# A Rieske-region binder, swap by swap

## The starting design and how it sits

The target is the Rieske (2Fe-2S) region from Rhodospirillum rubrum, part of a protein family that holds an iron-sulfur cluster. The binder is an antibody Fv, made of one heavy-chain and one light-chain variable domain. Every structure and every binding result described here is calculated; none comes from an experiment.

Target sequence: MAAARSVQALCALADLGDPGARGLRVSDGDGLPLRLVVVRRGQGVFGYVNSCPHNHIPLDFRPDDFFDLDHRYIQCATHGALFLIDSGLCVEGPCKGDRLRPIALSVRDGIVFGEIP

Starting design: VH: DVQLQESGPSLVKPSQTLSLTCSVTGDSITGDFWSWIRKFPGNRLEYMGYVYDERNTYYNPSLKSRISITRDTSKNQYYLDLNSVTTEDTATYYCANLKFDYWGQGTLVTVSA VL: DIVLTQSPATLSVTPGNSVSLSCRASQSVGNKLHWYQQKSHESPRLLIKYATERESGIPSRFRGRGRGTRFRLSINSVETEDFGMYFCQQSARFPLTFGGGTKLEIK

Modelled complex:
Amino acid sequence: MAAARSVQALCALADLGDPGARGLRVSDGDGLPLRLVVVRRGQGVFGYVNSCPHNHIPLDFRPDDFFDLDHRYIQCATHGALFLIDSGLCVEGPCKGDRLRPIALSVRDGIVFGEIP
Amino acid sequence: DVQLQESGPSLVKPSQTLSLTCSVTGDSITGDFWSWIRKFPGNRLEYMGYVYDERNTYYNPSLKSRISITRDTSKNQYYLDLNSVTTEDTATYYCANLKFDYWGQGTLVTVSA
Amino acid sequence: DIVLTQSPATLSVTPGNSVSLSCRASQSVGNKLHWYQQKSHESPRLLIKYATERESGIPSRFRGRGRGTRFRLSINSVETEDFGMYFCQQSARFPLTFGGGTKLEIK
């Protein structure tokens, strides 16, 4: 089997808007810092590493500012790349065709958990 | 308690390069975006650009051929170089993080023969 | 570039009265519009982020509203410490841009 993943409590579901997004910093299985984003839209929650595939910088420069103007896409605030919320696929911008790296999420008792590599 | 402070010359001659330093204390500059902004006489503010790391910078297109923003993580400083200045570059120069909740005090730079 | 137009350029008010400052964007910025105060010889100070959210430590007499292209900053019962320059700033598109400012001065 692959190396064990850490399941960590990330945030309360109630602390996310709808649609809503929140940036988080956690430690990975090697103790190294990892930036995440959790996005809620309706009944769905989606998790990604907070790193643009284009140049590996954070998607947000103001905390928790992860959406385009219409809240239809995850948006890189510095370069304007647009990503589908439910898959992380880049549909516009310099990294079109690439994906945000997904983080598996689950919700239990109103808490969002993530499987951290 | 992050603090930013600009330093550099207050007078620069036309055609020379304006070089400023922003010293950051209270936190590391690594992992964040660091900006330069200037305020002209008459209170007009202009965003000049940012540095995140050696490969990730942004420069306002109005300045792109003349501006360079760099950093030195060992000194916890970042820098502005503005080439080929004219009297129209006379302004108060501020360093700030990209979300603009931490600002330096500002330093007036006059470009004059 | 997104142009932010502030009006009026100068607003004279007697302390205790209320005022409203306008910022208009040349294209939609959604809610990504922020307000700053700058007093003489000081750096800008963030007051309102995302059109309506007061920054920590900002008195409740400051209120922001608007979305898209039209934004207002209201100051209820102006205090003597409120006099100075007010700027709007957008973060929807680079380059980041500022409005030309409104000077709030004592009447």

Residue numbers simply count along each chain shown, so they may differ from standard antibody numbering.

In the model, both chains share a patch of target loops with a few strand residues at its edge. The target's Phe61 and Arg62 lie near the middle. Heavy-chain Phe33 rests against the target's Ile57, Pro58, Phe61 and Thr78, and heavy-chain Tyr52 covers Ile57 and Pro58. Heavy-chain Asn56 reaches the target's Asn55, while Leu98 and Lys99 of CDR-H3 meet Phe61, Arg62 and Pro63. On the other side, light-chain Lys32 forms a salt bridge with the target's Asp65, light-chain Tyr50 lies against Arg62 and Asp65, and light-chain Phe94 and Leu96 touch Phe61.

Each round tries one or more swaps on the reference, meaning the best design so far.

## Heavy-chain D101E

Q: Heavy-chain Asp101, in CDR-H3, has no steady contact with the target. What happens when it becomes the longer, equally charged Glu?

A: The variant is predicted to bind more weakly, so the reference stays as it was. Glu101 finds no steady target contact either. The contacts therefore do not explain the drop.

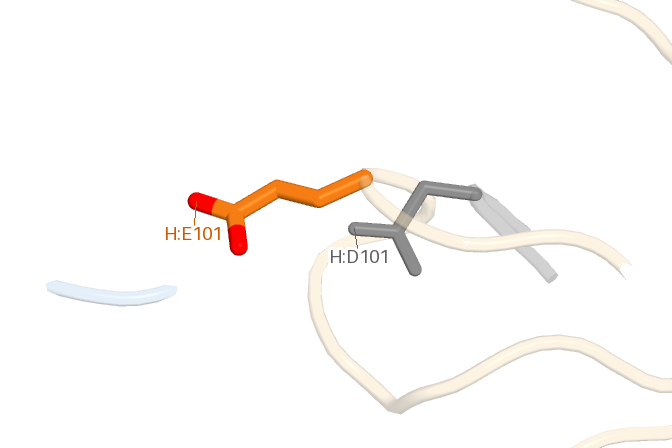
Close-up of heavy-chain D101E, with the old side chain in gray and the new one in orange; target residues would be blue, but none is close enough to be drawn. Dashes in these pictures mark polar contacts in a single prediction; the text goes by what most predictions agree on, which may be fewer bonds.

## Light-chain Y50F

Q: Light-chain Tyr50, in CDR-L2, lies against the target's Arg62 and Asp65. What if it loses its hydroxyl and becomes Phe?

A: Predicted affinity is higher, and the swap is carried forward into a new reference. Phe50 keeps both of Tyr50's contacts, although heavy-chain Lys99 no longer touches Pro63. Tyr50's hydroxyl had no hydrogen bond to the target in the model, so a likely reason is that this spot suits a plain, less polar ring.

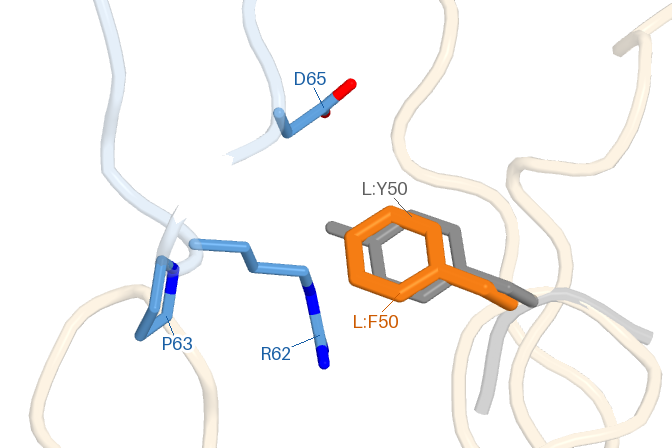
Close-up of light-chain Y50F, with the target's Arg62, Pro63 and Asp65 drawn.

## Heavy-chain Y50R + L98Y

Q: Heavy-chain Tyr50, in CDR-H2, touches the target's Thr78, and heavy-chain Leu98, in CDR-H3, touches Phe61. What if they become Arg and Tyr together?

A: The pair comes out far behind in the prediction, and the reference is kept. The model does not settle on a reliable placement for this variant, so its new contacts cannot be read. Putting a charge beside a largely nonpolar area may hurt, but the two swaps were made together and neither can be singled out.

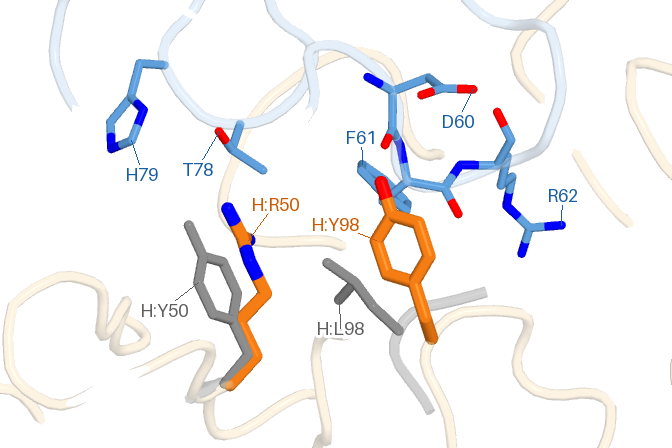
Close-up of heavy-chain Y50R and L98Y, laid onto the earlier design's pose, with the target's Asp60, Phe61, Arg62, Thr78 and His79 drawn.

## Heavy-chain Y52W

Q: Heavy-chain Tyr52, in CDR-H2, covers the target's Ile57 and Pro58. Does the larger ring system of Trp change anything?

A: Predicted binding is essentially unchanged, and the reference keeps its Tyr. Trp52 covers the same two residues. Both side chains are large and aromatic, which probably explains why one stands in for the other.

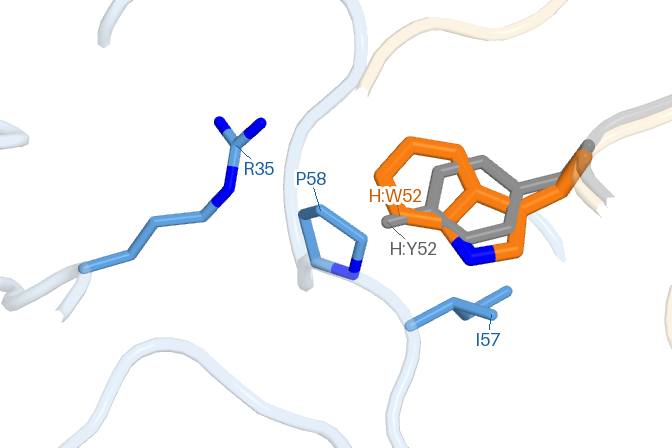
Close-up of heavy-chain Y52W, with the target's Arg35, Ile57 and Pro58 drawn.

## Heavy-chain F33M

Q: Heavy-chain Phe33, in CDR-H1, touches four target residues: Ile57, Pro58, Phe61 and Thr78. Can the flexible, nonpolar Met take its place?

A: Predicted affinity falls sharply, so Phe33 stays in the reference. Met33 keeps only Phe61. Around it, heavy-chain Asp32 gains salt bridges with the target's Arg25 and Arg35, and heavy-chain Tyr50 reaches Phe61, while Lys99 loses its contacts with Arg62 and Asn56 loses some of its contact with Asn55. The new salt bridges evidently do not make up for the damage; the missing aromatic ring is the likely cause.

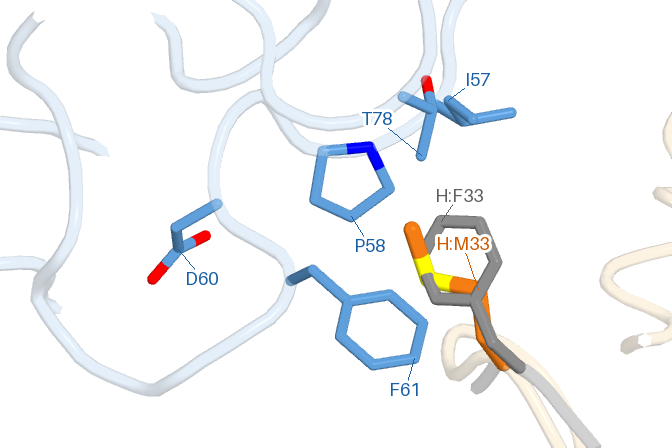
Close-up of heavy-chain F33M, with the target's Ile57, Pro58, Asp60, Phe61 and Thr78 drawn.

## Heavy-chain N56Q + light-chain K32R

Q: Heavy-chain Asn56, in CDR-H2, hydrogen-bonds to the target's Asn55 and also touches Ile57. Light-chain Lys32, in CDR-L1, has a salt bridge with Asp65, a hydrogen bond to the backbone of Phe67, and contact with Leu69. What if both keep their chemical character but change size, to Gln and Arg?

A: This double swap is predicted to bind much more weakly, and neither half is carried forward. No dependable pose emerges, so the new contacts are unknown. Similar chemistry is evidently not enough here, perhaps because size matters at one site or both, but the round cannot say which.

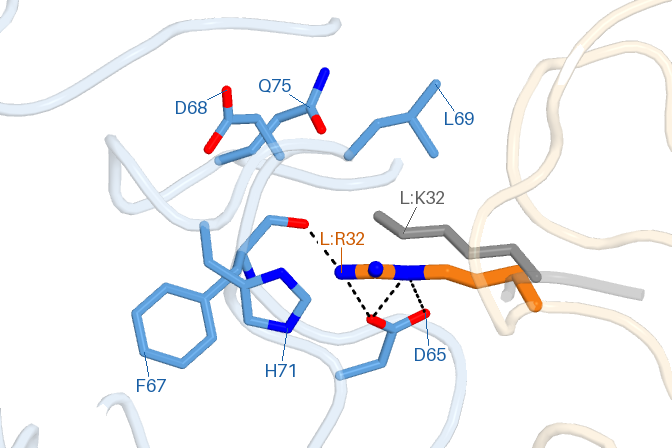
Close-up of light-chain K32R, with the target's Asp65, Phe67, Asp68, Leu69, His71 and Gln75 drawn.

## Light-chain K32Y

Q: Light-chain Lys32 is now changed alone, with the same salt bridge to the target's Asp65, hydrogen bond to the Phe67 backbone and contact with Leu69 at stake. Can Tyr replace it?

A: Predicted binding is greatly reduced, and Lys32 remains in the reference. The model gives no trustworthy position for Tyr32. Tyr lacks the positive charge that pairs with Asp65, which is the likeliest reason for the loss.

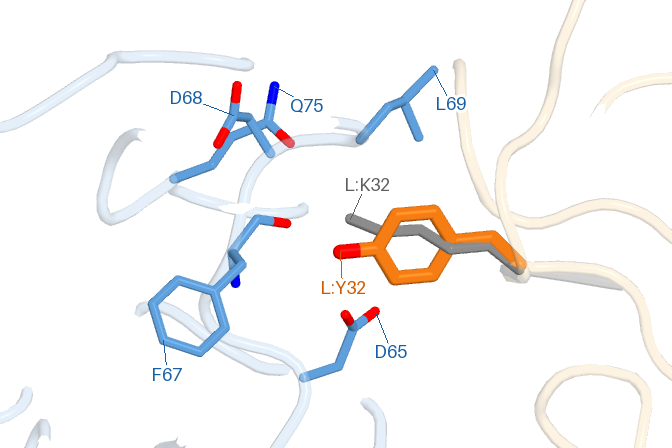
Close-up of light-chain K32Y, laid onto the earlier design's pose, with the target's Asp65, Phe67, Asp68, Leu69 and Gln75 drawn.

## Light-chain G30F

Q: Light-chain Gly30, also in CDR-L1, only grazes the target's Leu69. What does a large aromatic Phe do there?

A: The variant comes out behind in the prediction, and Gly30 is retained. Phe30 does gain a contact, with the target's His71, yet this brings no benefit. The bulk may fit poorly in this part of the loop, though the contacts alone do not show it.

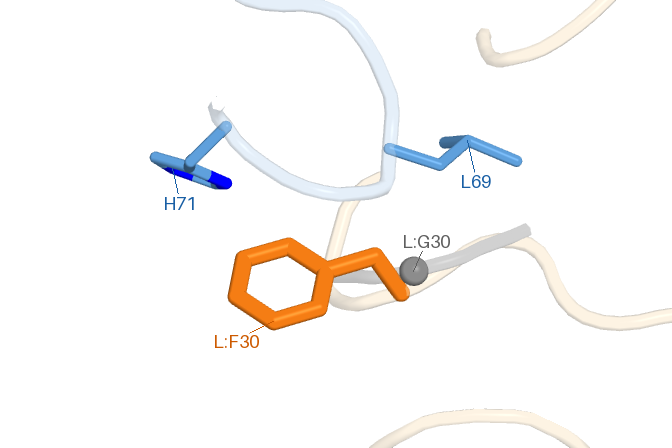
Close-up of light-chain G30F, with the target's Leu69 and His71 drawn.

## Heavy-chain Y52I + K99Q

Q: Heavy-chain Tyr52 covers the target's Ile57 and Pro58. Heavy-chain Lys99, in CDR-H3, touches Arg62 and hydrogen-bonds to it through its own backbone. What if they become Ile and Gln together?

A: Predicted affinity is far lower, and both original residues stay. The variant's pose is too uncertain to give contacts. Ile is nonpolar like much of Tyr52's surroundings but has no ring, so lost aromatic cover may contribute; the share owed to Gln99 cannot be separated.

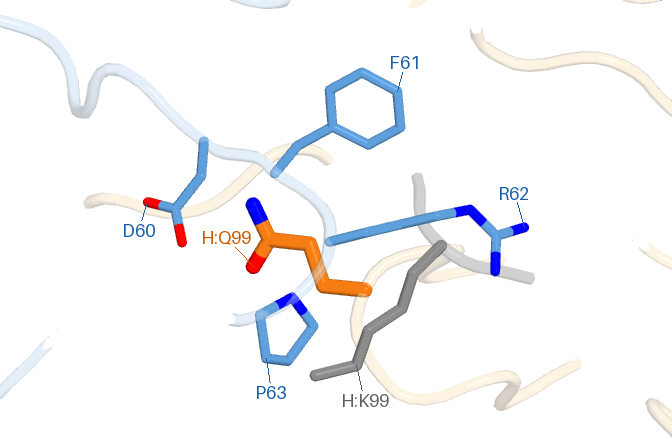
Close-up of heavy-chain K99Q, laid onto the earlier design's pose, with the target's Asp60, Phe61, Arg62 and Pro63 drawn.

## Heavy-chain K99R

Q: Heavy-chain Lys99 touches the target's Arg62 and holds it with a backbone hydrogen bond. Does Arg, with the same charge and more reach, do better?

A: The prediction puts the two about level, so the reference is not replaced. Arg99 keeps the backbone hydrogen bond and adds contacts with Phe61 and Pro63. A positive charge beside the target's own Arg62 may offset what the wider contact offers.

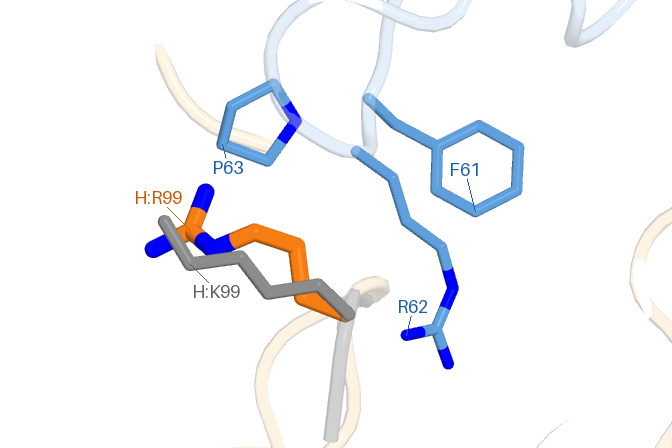
Close-up of heavy-chain K99R, with the target's Phe61, Arg62 and Pro63 drawn.

## Heavy-chain F33H

Q: Heavy-chain Phe33 touches the target's Ile57, Pro58, Phe61 and Thr78. Will His, which is still aromatic but smaller and more polar, serve?

A: It is predicted to bind far more weakly, and Phe33 is kept once more. His33 has no reliable placement in the model. Since His does have a ring, aromaticity alone seems insufficient; the site probably also needs Phe's size and nonpolar surface.

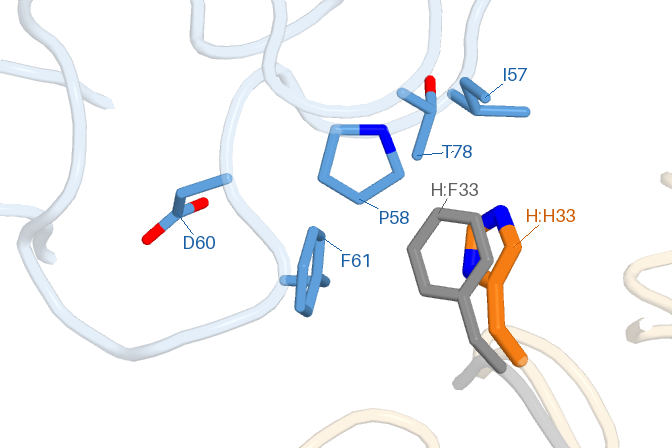
Close-up of heavy-chain F33H, laid onto the earlier design's pose, with the target's Ile57, Pro58, Asp60, Phe61 and Thr78 drawn.

## Light-chain K32W

Q: Light-chain Lys32 pairs with the target's Asp65, hydrogen-bonds to the Phe67 backbone and touches Leu69. What if the large, uncharged Trp replaces it?

A: Predicted binding drops heavily, leaving the reference unchanged. Again no firm pose can be read. As with Tyr at this position, the lost positive charge opposite Asp65 is the probable reason.

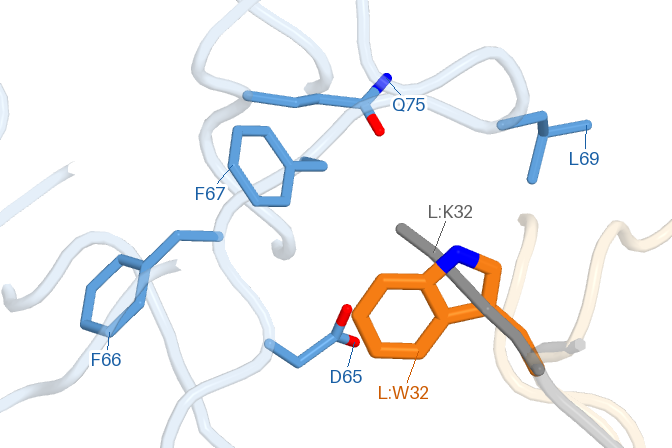
Close-up of light-chain K32W, laid onto the earlier design's pose, with the target's Asp65, Phe66, Phe67, Leu69 and Gln75 drawn.

## Heavy-chain K99Y

Q: Heavy-chain Lys99 touches the target's Arg62 and hydrogen-bonds to it through the backbone. What if Lys gives way to Tyr, trading charge for an aromatic ring with a hydroxyl?

A: Predicted affinity rises by a large margin, and Tyr99 enters the new reference. It hydrogen-bonds to the target's Asp60 and touches Phe61, Arg62 and Pro63, though the backbone hydrogen bond to Arg62 is gone. Heavy-chain Asp32 also gains salt bridges with Arg25 and Arg35, and Tyr50 reaches Phe61; F33M showed those same gains and still fared badly, so they are unlikely to be the whole story. An uncharged ring that can also hydrogen-bond probably suits this spot better than a positive charge.

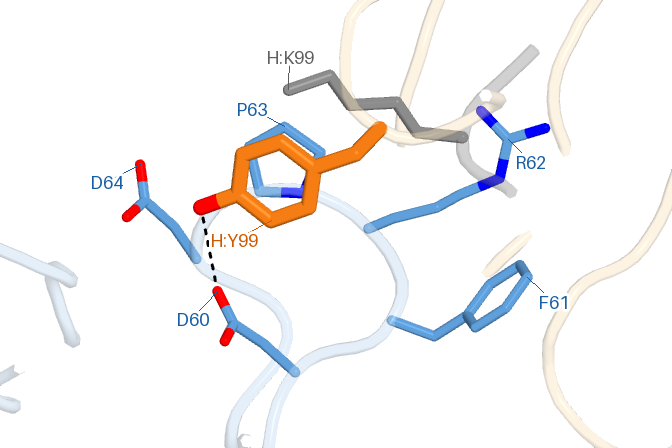
Close-up of heavy-chain K99Y, with the old binder laid onto the new pose and the target's Asp60, Phe61, Arg62, Pro63 and Asp64 drawn.

## Heavy-chain F100Y + D101E

Q: Heavy-chain Phe100, in CDR-H3, only brushes the target's Arg25, and its neighbor Asp101 has no steady contact. What if they become Tyr and Glu together?

A: The pair is predicted to bind more tightly, and both swaps join the reference. Tyr100 now hydrogen-bonds to Arg25 and Glu101 forms a salt bridge with Arg62, while Tyr99 gives up its contact with Phe61. Polar and negative groups facing two positive target residues offer a plausible reason. D101E alone fared worse earlier, but on a design that still had Lys99, and F100Y is untested alone, so the credit stays with the pair.

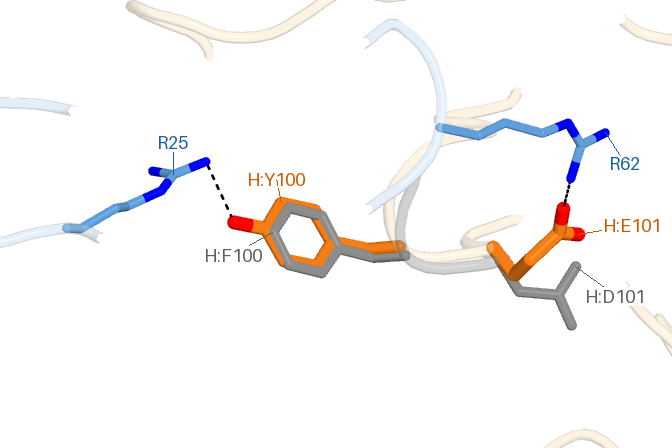
Close-up of heavy-chain F100Y and D101E, with the target's Arg25 and Arg62 drawn.

## Heavy-chain G31E

Q: Heavy-chain Gly31, in CDR-H1, hydrogen-bonds to the target's Arg35 through its backbone. Does adding a negative side chain help?

A: There is next to no difference in predicted binding, and Gly31 stays. The backbone hydrogen bond survives, and heavy-chain Asn56 gains one to the backbone of Asn55. Glu31's side chain shows no contact of its own, which fits the flat result.

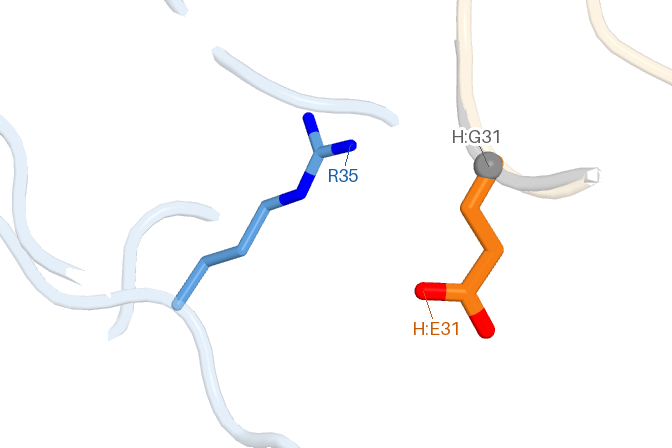
Close-up of heavy-chain G31E, with the target's Arg35 drawn.

## Heavy-chain G31Y + light-chain F94S

Q: Heavy-chain Gly31 holds the target's Arg35 by its backbone, and light-chain Phe94, in CDR-L3, touches Phe61 and Thr78. What if they become Tyr and Ser?

A: Predicted affinity is lower, and neither swap is adopted. Tyr31 keeps the backbone hydrogen bond, but Ser94 has no steady target contact. Losing Phe94's nonpolar ring is a reasonable suspect, though the paired change leaves this unproven.

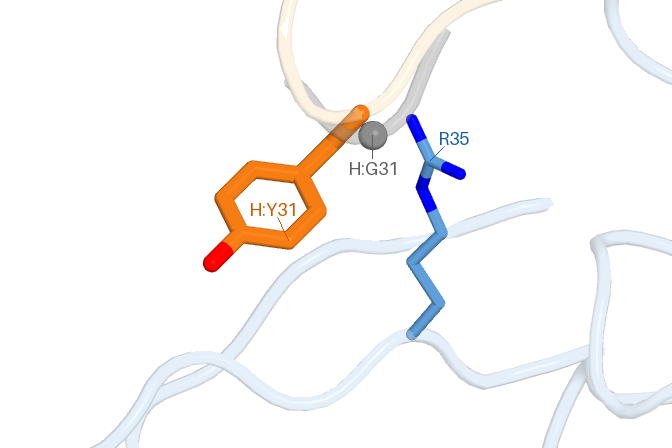
Close-up of heavy-chain G31Y, with the target's Arg35 drawn.

## The best design

The best design carries light-chain Y50F with heavy-chain K99Y, F100Y and D101E. It is predicted to bind far more tightly than the starting design.

Best design: VH: DVQLQESGPSLVKPSQTLSLTCSVTGDSITGDFWSWIRKFPGNRLEYMGYVYDERNTYYNPSLKSRISITRDTSKNQYYLDLNSVTTEDTATYYCANLYYEYWGQGTLVTVSA VL: DIVLTQSPATLSVTPGNSVSLSCRASQSVGNKLHWYQQKSHESPRLLIKFATERESGIPSRFRGRGRGTRFRLSINSVETEDFGMYFCQQSARFPLTFGGGTKLEIK

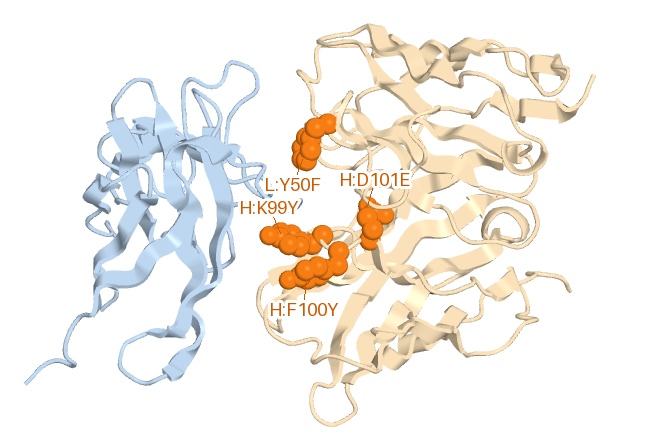
The whole final complex, with the target in pale blue, the binder in pale orange, and the side chains that differ from the start shown as orange spheres.

## What this target wants from a binder

Q: Which positions carry the interface, and what does each need?

A: The predictions favor a large nonpolar ring at heavy-chain 33, against the target's Ile57, Pro58, Phe61 and Thr78; both Met and His cost a great deal. At heavy-chain 52, Tyr and Trp serve equally well over Ile57 and Pro58. Light-chain 32 favors Lys, facing Asp65: Tyr and Trp both fail badly in the prediction, and Arg did so too, though only alongside N56Q.

At heavy-chain 99, Tyr is strongly favored over Lys, beside Asp60, Arg62 and Pro63, while Arg merely matches Lys. Light-chain 50 favors Phe over Tyr. Tyr100 and Glu101 on the heavy chain, near Arg25 and Arg62, are favored as a pair and in the presence of Tyr99.

Q: What is best avoided?

A: The predictions speak against uncharged rings at light-chain 32, bulk at light-chain 30, and anything smaller or more polar than Phe at heavy-chain 33. More contacts do not guarantee a gain, as K99R and G30F show. Caution also suits heavy-chain 50, 56 and 98 and light-chain 94, where changes came out behind but only in combination, so the guilty swap is unknown. Heavy-chain 31 works mainly through its backbone, and a Glu side chain there adds little.